The target is a protein from Petrosaviidae plants that contains a prokaryotic-type class I peptide chain release factor domain. The site spans two loop stretches and neighbouring helices.

Target sequence: MRSSWRSARWTPTRLPAPVASTRNKRESAVRLKHLPTGTIAQAVEDRSQHKNRAAALSRLRTLLALKVRKEIDLDEYKPPPEILQILPAKATIRGADVGPQIGPNNPKFAMGMQALLDLIFAVEGSVSDAAKILGLSTGALSRLILSDDSLRRAVNELRTSKGMRPLK

The binder is a nanobody, and its starting sequence is: QVKLQESGGGLVQPGGSLRLSCASSVPISRFNHQGWYRQAPGKQRELVAGINDGDDTEYADSVKGRFTISRDDAKNTVFLQMNSLTTEDTAVYYCNAVRKKGLGIFQYWGQGTQVTVSS

This is the structural model for those sequences.
């Protein structure tokens, strides 16, 4: 949702300790807070505040995809278009019109990751149950999850909280 | 299952007022943030007003002084009082709620209510 990250408030950050090179980097730092959820992202790496704002916005979008859930009623679940784009072509719920599978470097991957995490939360961390719903083998879905470190960590955090073994 | 239902939209003349309501199927005290968003034809959905669990409010610059968000925990309802309406306020208005629960931050949306401002 564009409005969710566009409502983010940013604050230039001044660091203590005056070191000219470090101070220039710190004075260009950007910190954004997504007010409805309290989610915070920052970027400090570039001398340009404009470039740091773009990086912080991108990081905020990814953090929101990882943290913000839509509650799913499994009895009425209909896979959203965003999840279909990240699934392998062999997934039985993909149509021919979805196009090639997108990977983590594609900007649209974050929305698919969000939709996948919504489903995995609804099945309480069961990758086999999620795979069945998506028309995939458990192994194929596991490989997708393991292909992105943020997705892997989010899934394994949930699985561990439910007493399950993390995916390797 | 959290369900949000908007009401109070409709047709109004410029300069007029409307009060939108968002009824919740659960106590609104469970939410960390509630808000009203709007989407005009051909435009992106935008935050209009928000209120957190400490009653801090925020408003889009375009509605400051004209719109007031409030909540009534006893009625499980959040309100948006809209005064001095202009044609630029024409949009579908959506209720939104956020609840932190376990490892997740859950976001809920209503289905929207149409507000039309025309002479």
């Amino acid at each position: 949702m564009r409005s969710s990250w566009r409502s983010a408030r940013w604050t230039p950050t001044r660091l203590p300790a005056p070191v000219a090179s470090t101070r220039n980097k710190r004075e260009s730092a950007v910190r954004l807070k997504h007010l409805p959820t309290g989610t915070i992202a920052q970027a400090v790496e570039d001398r340009s505040q404009h470039k740091n704002r773009a990086a912080a916005l991108s990081r905020l979008r990814t953090l929101l995809a990882l943290k913000v859930r839509k509650e799913i009623d499994l009895d009425e679940y209909k896979p959203p278009p965003e999840i279909l784009q990240i699934l392998p072509a062999k997934a039985t719920i993909r149509g021919a019109d979805v196009g090639p599978q997108i990977g983590p470097n594609n900007p649209k991957f974050a929305m698919g990751m969000q939709a996948l995490l919504d489903l995995i939360f609804a099945v309480e961390g069961s990758v086999s149950d999620a795979a069945k719903i998506l028309g995939l083998s458990t192994g194929a879905l596991s490989r997708l999850i393991l292909s992105d470190d943020s997705l892997r960590r989010a899934v394994n955090e949930l699985r561990t909280s439910k007493g399950m073994r993390p995916l390797k | 299952q959290v369900k949000l239902q908007e009401s109070g939209g409709g047709l109004v003349q410029p300069g007029g007022s409307l009060r939108l309501s968002c009824a919740s199927s659960v106590p609104i005290s469970r939410f960390n943030h509630q808000g009203w968003y709007r989407q005009a034809p051909g435009k992106q959905r935008e935050l209009v007003a928000g209120i957190n669990d400490g009653d801090d409010t925020e408003y889009a610059d375009s509605v400051k002084g004209r719109f007031t968000i409030s909540r009534d925990d006893a009625k499980n309802t959040v309100f948006l009082q809209m005064n001095s309406l202009t044609t630029e306020d024409t949009a579908v208005y959506y209720c939104n709620a956020v609840r932190k629960k376990g490892l997740g931050i859950f976001q809920y949306w209503g289905q929207g209510t149409q507000v039309t401002v025309s002479s």

Numbering is sequential along each chain, not by an antibody scheme. Every structure here is a model, and every gain, loss or tie in binding is computed rather than measured. Each round mutates the reference, the best design so far, and is compared with it.

## Round 1: Ile105Tyr and Phe106Lys

In the binder's CDR3, Ile105 packs against target Thr37, Lys67 and Val68, and its backbone hydrogen-bonds to those of Lys67 and Arg69. Binder Phe106 rests on target Arg69 and Glu71.

If you make both mutations, predicted binding falls sharply. The model cannot place this variant reliably, so contacts offer no explanation.

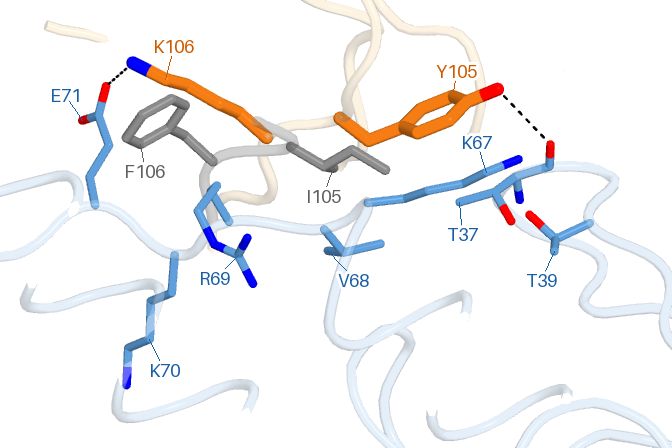
Ile105Tyr and Phe106Lys near target Thr37 and Lys67 to Glu71, with old side chains gray, new ones orange and target residues blue. Dashes in these pictures mark polar contacts in a single prediction; some don't hold up in repeat predictions, and the text doesn't count them.

## Round 2: Val98Phe and Gln107Trp

In CDR3, Val98 touches target Pro36 and Thr37, while Gln107 lies against target Val68 and hydrogen-bonds to Arg69, backbone to backbone.

Set against the reference, this variant is a weaker predicted binder. Those contacts survive, and Trp107 adds target Ser4 and His34. The rings may be too bulky, but neither can be blamed individually.

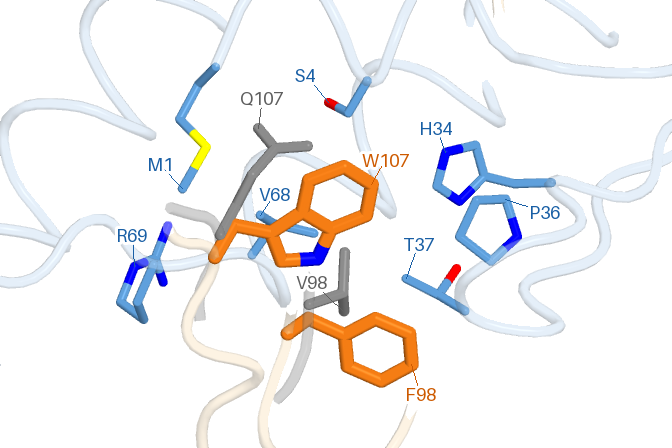
Val98Phe and Gln107Trp near target Ser4, His34, Pro36, Thr37 and Val68.

## Round 3: Phe106Leu

Phe106, lying on target Arg69 and Glu71, changes alone.

The variant loses heavily on predicted affinity. The binder shifts, Leu106 meets target Phe121 instead, and binder Leu103 loses Phe121 and Leu158. Hydrophobicity seems insufficient here: a flat ring probably suits the long arginine and glutamate side chains better.

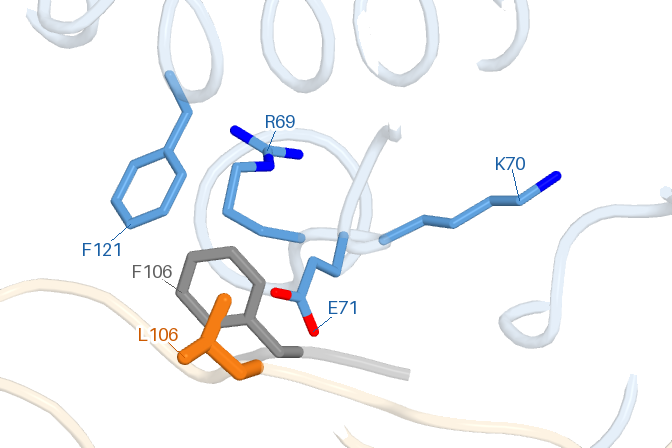
Phe106Leu with target Arg69, Lys70, Glu71 and Phe121.

## Round 4: Val98Leu and Leu103Ile

Val98 touches target Pro36 and Thr37. Leu103, also in CDR3, sits on the target's helical patch of Phe121, Glu157 and Leu158.

Make these two mutations and predicted binding goes up, so both enter the reference. Leu98 keeps only Pro36, Ile103 keeps all three partners, and binder Ile105 stops packing on Lys67 and Val68. The contacts do not explain the gain. Better shape matching is plausible, from either mutation or both.

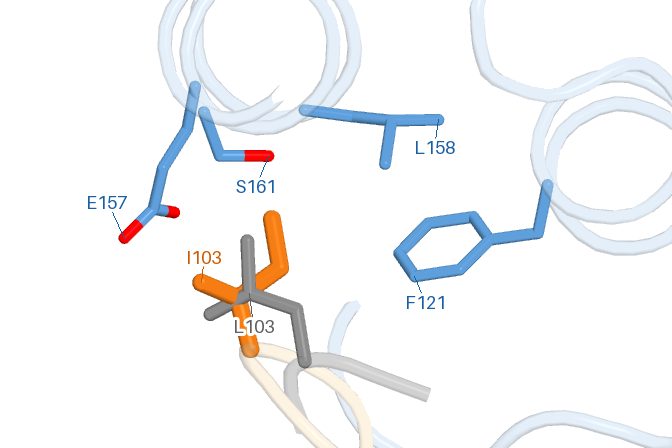
Leu103Ile with target Phe121, Glu157, Leu158 and Ser161.

## Round 5: Gly104Arg and Tyr108Phe

In CDR3, Gly104 only grazes target Lys67, Arg69 and Phe121. Tyr108 packs against target Glu71 and hydrogen-bonds to it.

This variant is expected to bind more weakly than the reference. Phe108 still packs but, lacking a hydroxyl, loses the hydrogen bond. Arg104 meets Phe121, and the binder shifts, pulling Ile103 off its patch. Either the lost bond or a positive charge near Lys67 and Arg69 could be responsible.

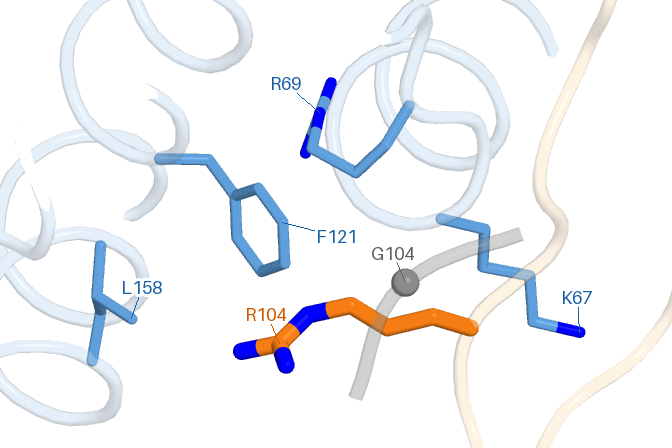
Gly104Arg with target Lys67, Arg69, Phe121 and Leu158.

## Round 6: Phe106Lys

In the current reference, Phe106 covers target Arg69, Lys70 and Glu71.

On predicted affinity, the variant loses by a wide margin. Lys106 hardly reaches Arg69, and Ile103 leaves its patch as the binder moves. A flexible, charged chain apparently cannot replace the ring's broad surface.

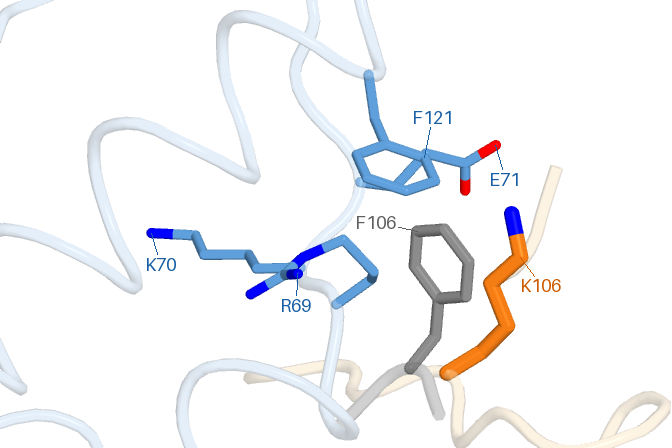
Phe106Lys with target Arg69, Lys70, Glu71 and Phe121.

## Round 7: Ile103Met and Ile105Asp

Ile103 occupies the helical patch. Ile105 touches target Thr37 and makes backbone hydrogen bonds with Lys67 and Arg69.

With both mutations, modelled binding goes down. In a shifted pose, Asp105 keeps the backbone bonds and forms a salt bridge with Lys67 but gives up Thr37, while Met103 loses Leu158. The new charge pair seemingly fails to repay the lost nonpolar packing.

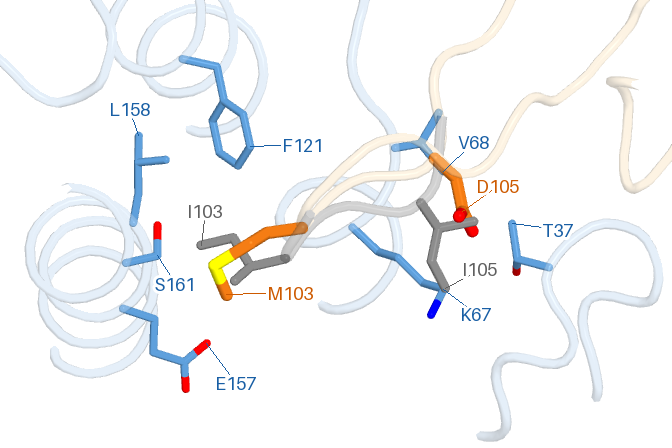
Ile103Met and Ile105Asp with target Thr37, Lys67, Phe121, Glu157 and Leu158.

## Round 8: Glu58Phe and Phe106Asp

Glu58, in CDR2, leans on target Leu35, and Phe106 covers target Arg69 to Glu71.

Compared with the reference, this is a weaker predicted binder. Phe58 keeps Leu35, but Asp106 merely brushes Arg69, and the binder shifts, detaching Ile103. Given earlier rounds, losing the ring at 106 is the likelier cause.

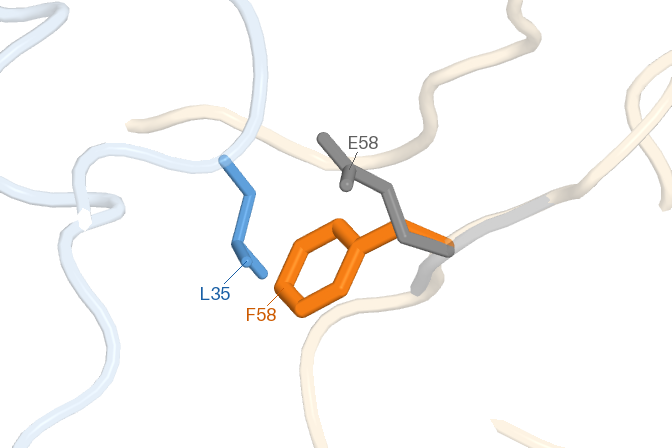
Glu58Phe beside target Leu35, with the old binder laid onto the new pose.

## Round 9: Ile105His

Ile105 contributes packing on target Thr37 and two backbone hydrogen bonds.

The variant loses to the reference on computed affinity. His105 touches Thr37 and Lys67, but the pose changes and the backbone bond to Lys67 disappears. Isoleucine's branched shape may help hold this stretch of backbone against the target.

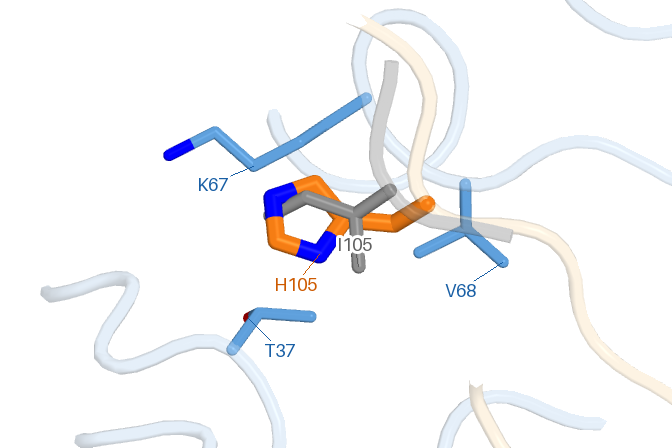
Ile105His with target Thr37, Lys67 and Val68.

## Round 10: Phe106Ser

Serine replaces the ring that spans target Arg69, Lys70 and Glu71.

If you make this mutation, predicted binding drops steeply. Ser106 scarcely touches Arg69. As the binder moves, Ile103 loses target Phe121 and Leu158, and Tyr108 loses its hydrogen bond to Glu71, suggesting that the ring also positions its neighbours.

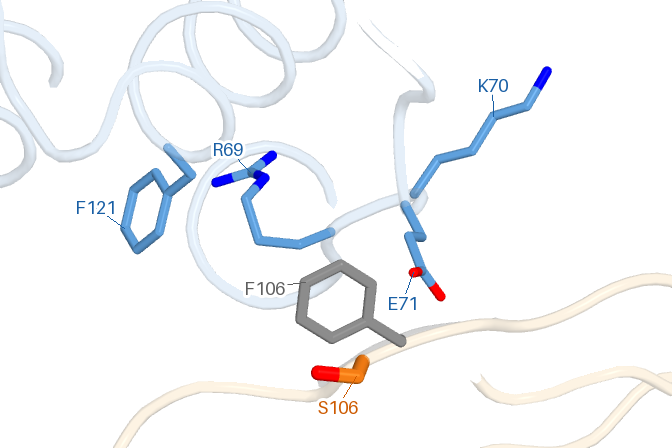
Phe106Ser with target Arg69, Lys70, Glu71 and Phe121.

## Round 11: Glu58Tyr

Glu58 places a charged side chain against the target's nonpolar Leu35.

Set against the reference, the variant is a stronger predicted binder, and Tyr58 is carried forward. It still packs on Leu35, and a shift in pose brings binder framework residue Leu47 onto target Pro36. An aromatic face probably suits leucine better than a carboxylate does.

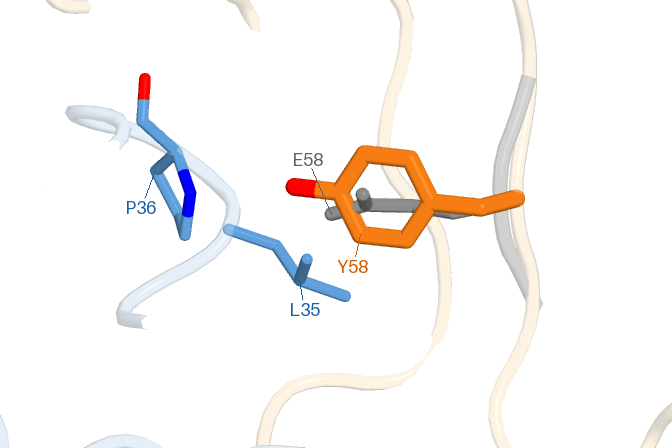
Glu58Tyr with target Leu35 and Pro36.

## Round 12: Leu98Trp

Leu98 touches only Pro36 on the target.

Against the new reference, this variant loses on predicted affinity. Trp98 reaches His34, Pro36, Thr37 and Val68, but the binder moves: Leu47 leaves Pro36, Ile103 leaves Phe121 and Gln107 leaves Val68. The large ring likely wins its contacts by displacing others.

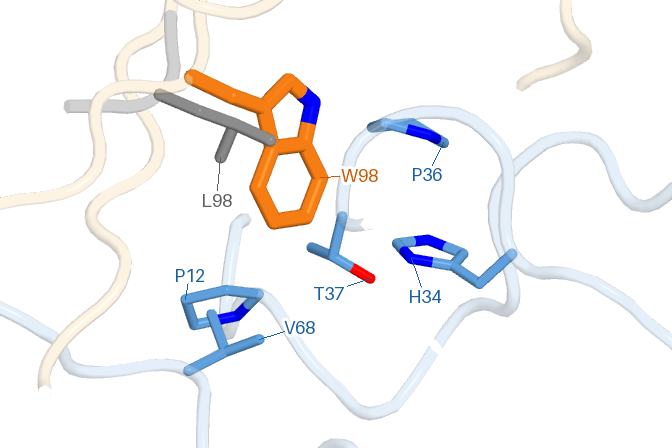
Leu98Trp with target His34, Pro36, Thr37 and Val68.

## Round 13: Phe106Lys and Gln107Trp

Phe106 now rests on target Arg69 and Glu71. Gln107 touches target Val68 and bonds to the Arg69 backbone.

Make both mutations and expected binding goes far down. In a shifted pose, Lys106 forms a salt bridge with Glu71 and Trp107 adds Lys70, but Tyr108 loses its hydrogen bond. The additions apparently cannot make up for the missing phenylalanine.

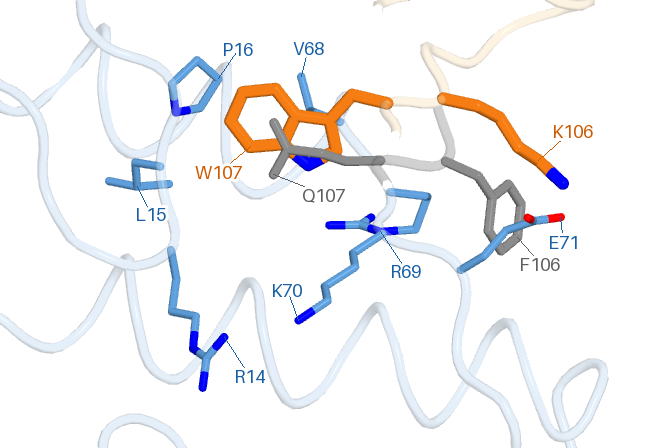
Phe106Lys and Gln107Trp with target Val68, Arg69, Lys70 and Glu71.

## Round 14: Gly104Ala and Phe106Ala

Gly104 skims target Lys67 and Phe121, while Phe106 lies on target Arg69 and Glu71.

This variant is modelled as a weaker binder than the reference. Ala104 meets Phe121, Ala106 keeps only a faint touch on Arg69, and the binder shifts, breaking Tyr108's hydrogen bond. A methyl group probably covers too little at 106.

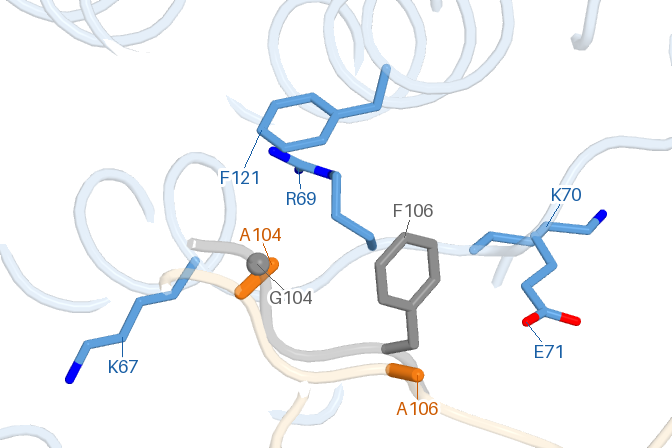
Gly104Ala and Phe106Ala with target Lys67, Arg69, Glu71 and Phe121.

## Round 15: Gly104Ala

Gly104, in slight contact with target Lys67 and Phe121, now changes alone.

The variant roughly ties on predicted affinity, so the reference stands. Ala104 packs on Phe121 without evident benefit or harm, which points to Phe106Ala as the cause of the previous loss.

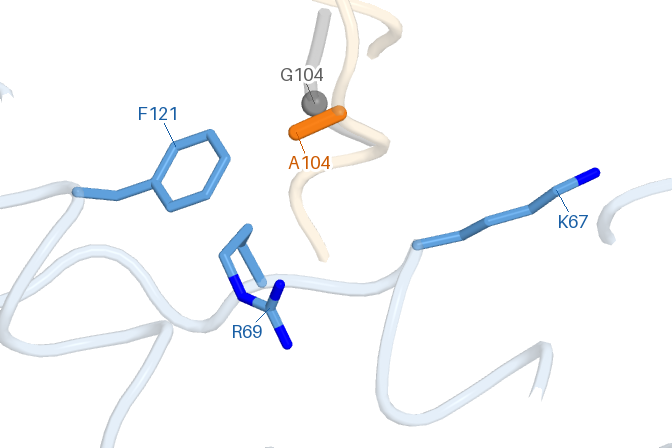
Gly104Ala with target Lys67, Arg69 and Phe121.

## Round 16: Gly104Thr

The same glycine, at the margin of target Lys67 and Phe121, becomes threonine.

If you make this mutation, predicted binding stays about level, and glycine is retained. Thr104 meets Arg69. The pose shifts, with binder Ile105 gaining Val68 and Phe106 gaining Phe121, while Leu47 loses Pro36 and Ile103 loses Phe121 and Glu157. These exchanges may roughly cancel.

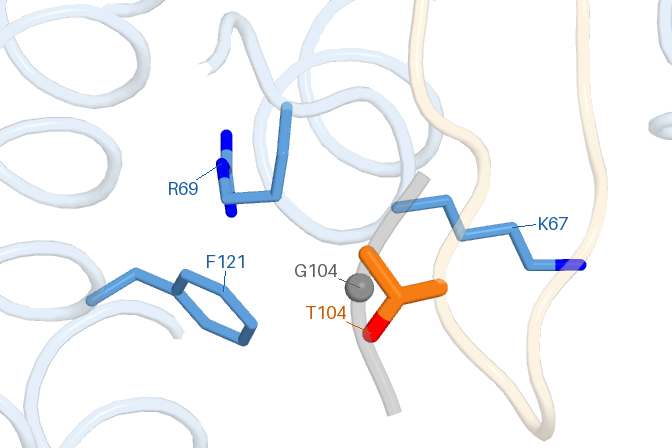
Gly104Thr with target Lys67, Arg69 and Phe121.

## What this target wants

The best design carries Glu58Tyr, Val98Leu and Leu103Ile. Its interface is modelled with confidence, and it is predicted to bind far better than the starting nanobody.

Final sequence: QVKLQESGGGLVQPGGSLRLSCASSVPISRFNHQGWYRQAPGKQRELVAGINDGDDTYYADSVKGRFTISRDDAKNTVFLQMNSLTTEDTAVYYCNALRKKGIGIFQYWGQGTQVTVSS

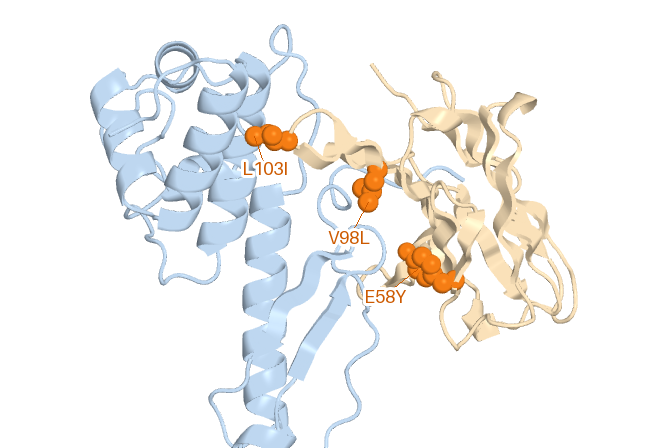
The final complex, with the target pale blue, the binder pale orange and side chains that differ from the start as orange spheres.

The predictions favor a CDR3 that lies along target Lys67 to Glu71, held by backbone hydrogen bonds from binder Ile105 and Gln107. Above all they favor Phe106 over target Arg69 and Glu71: every variant lacking it fares worse, though no other aromatic was tried. Isoleucine is preferred at 105, and Tyr108 supplies a hydrogen bond to Glu71 that seems worth keeping. Position 104 tolerates small, uncharged residues.

On either side, the predictions favor well-fitted nonpolar surface. Binder Ile103 sits on target Phe121, Glu157 and Leu158, binder Tyr58 covers target Leu35, and binder His33, Leu47 and Leu98 gather around target Pro36.

They argue against bulky rings at 98 and against trading packing at 105 or 106 for a salt bridge. Tryptophan at 107 and arginine at 104 are also suspect, though neither was tested alone. On this target, extra contacts at one position need not improve predicted binding, especially when they displace the rest of the interface.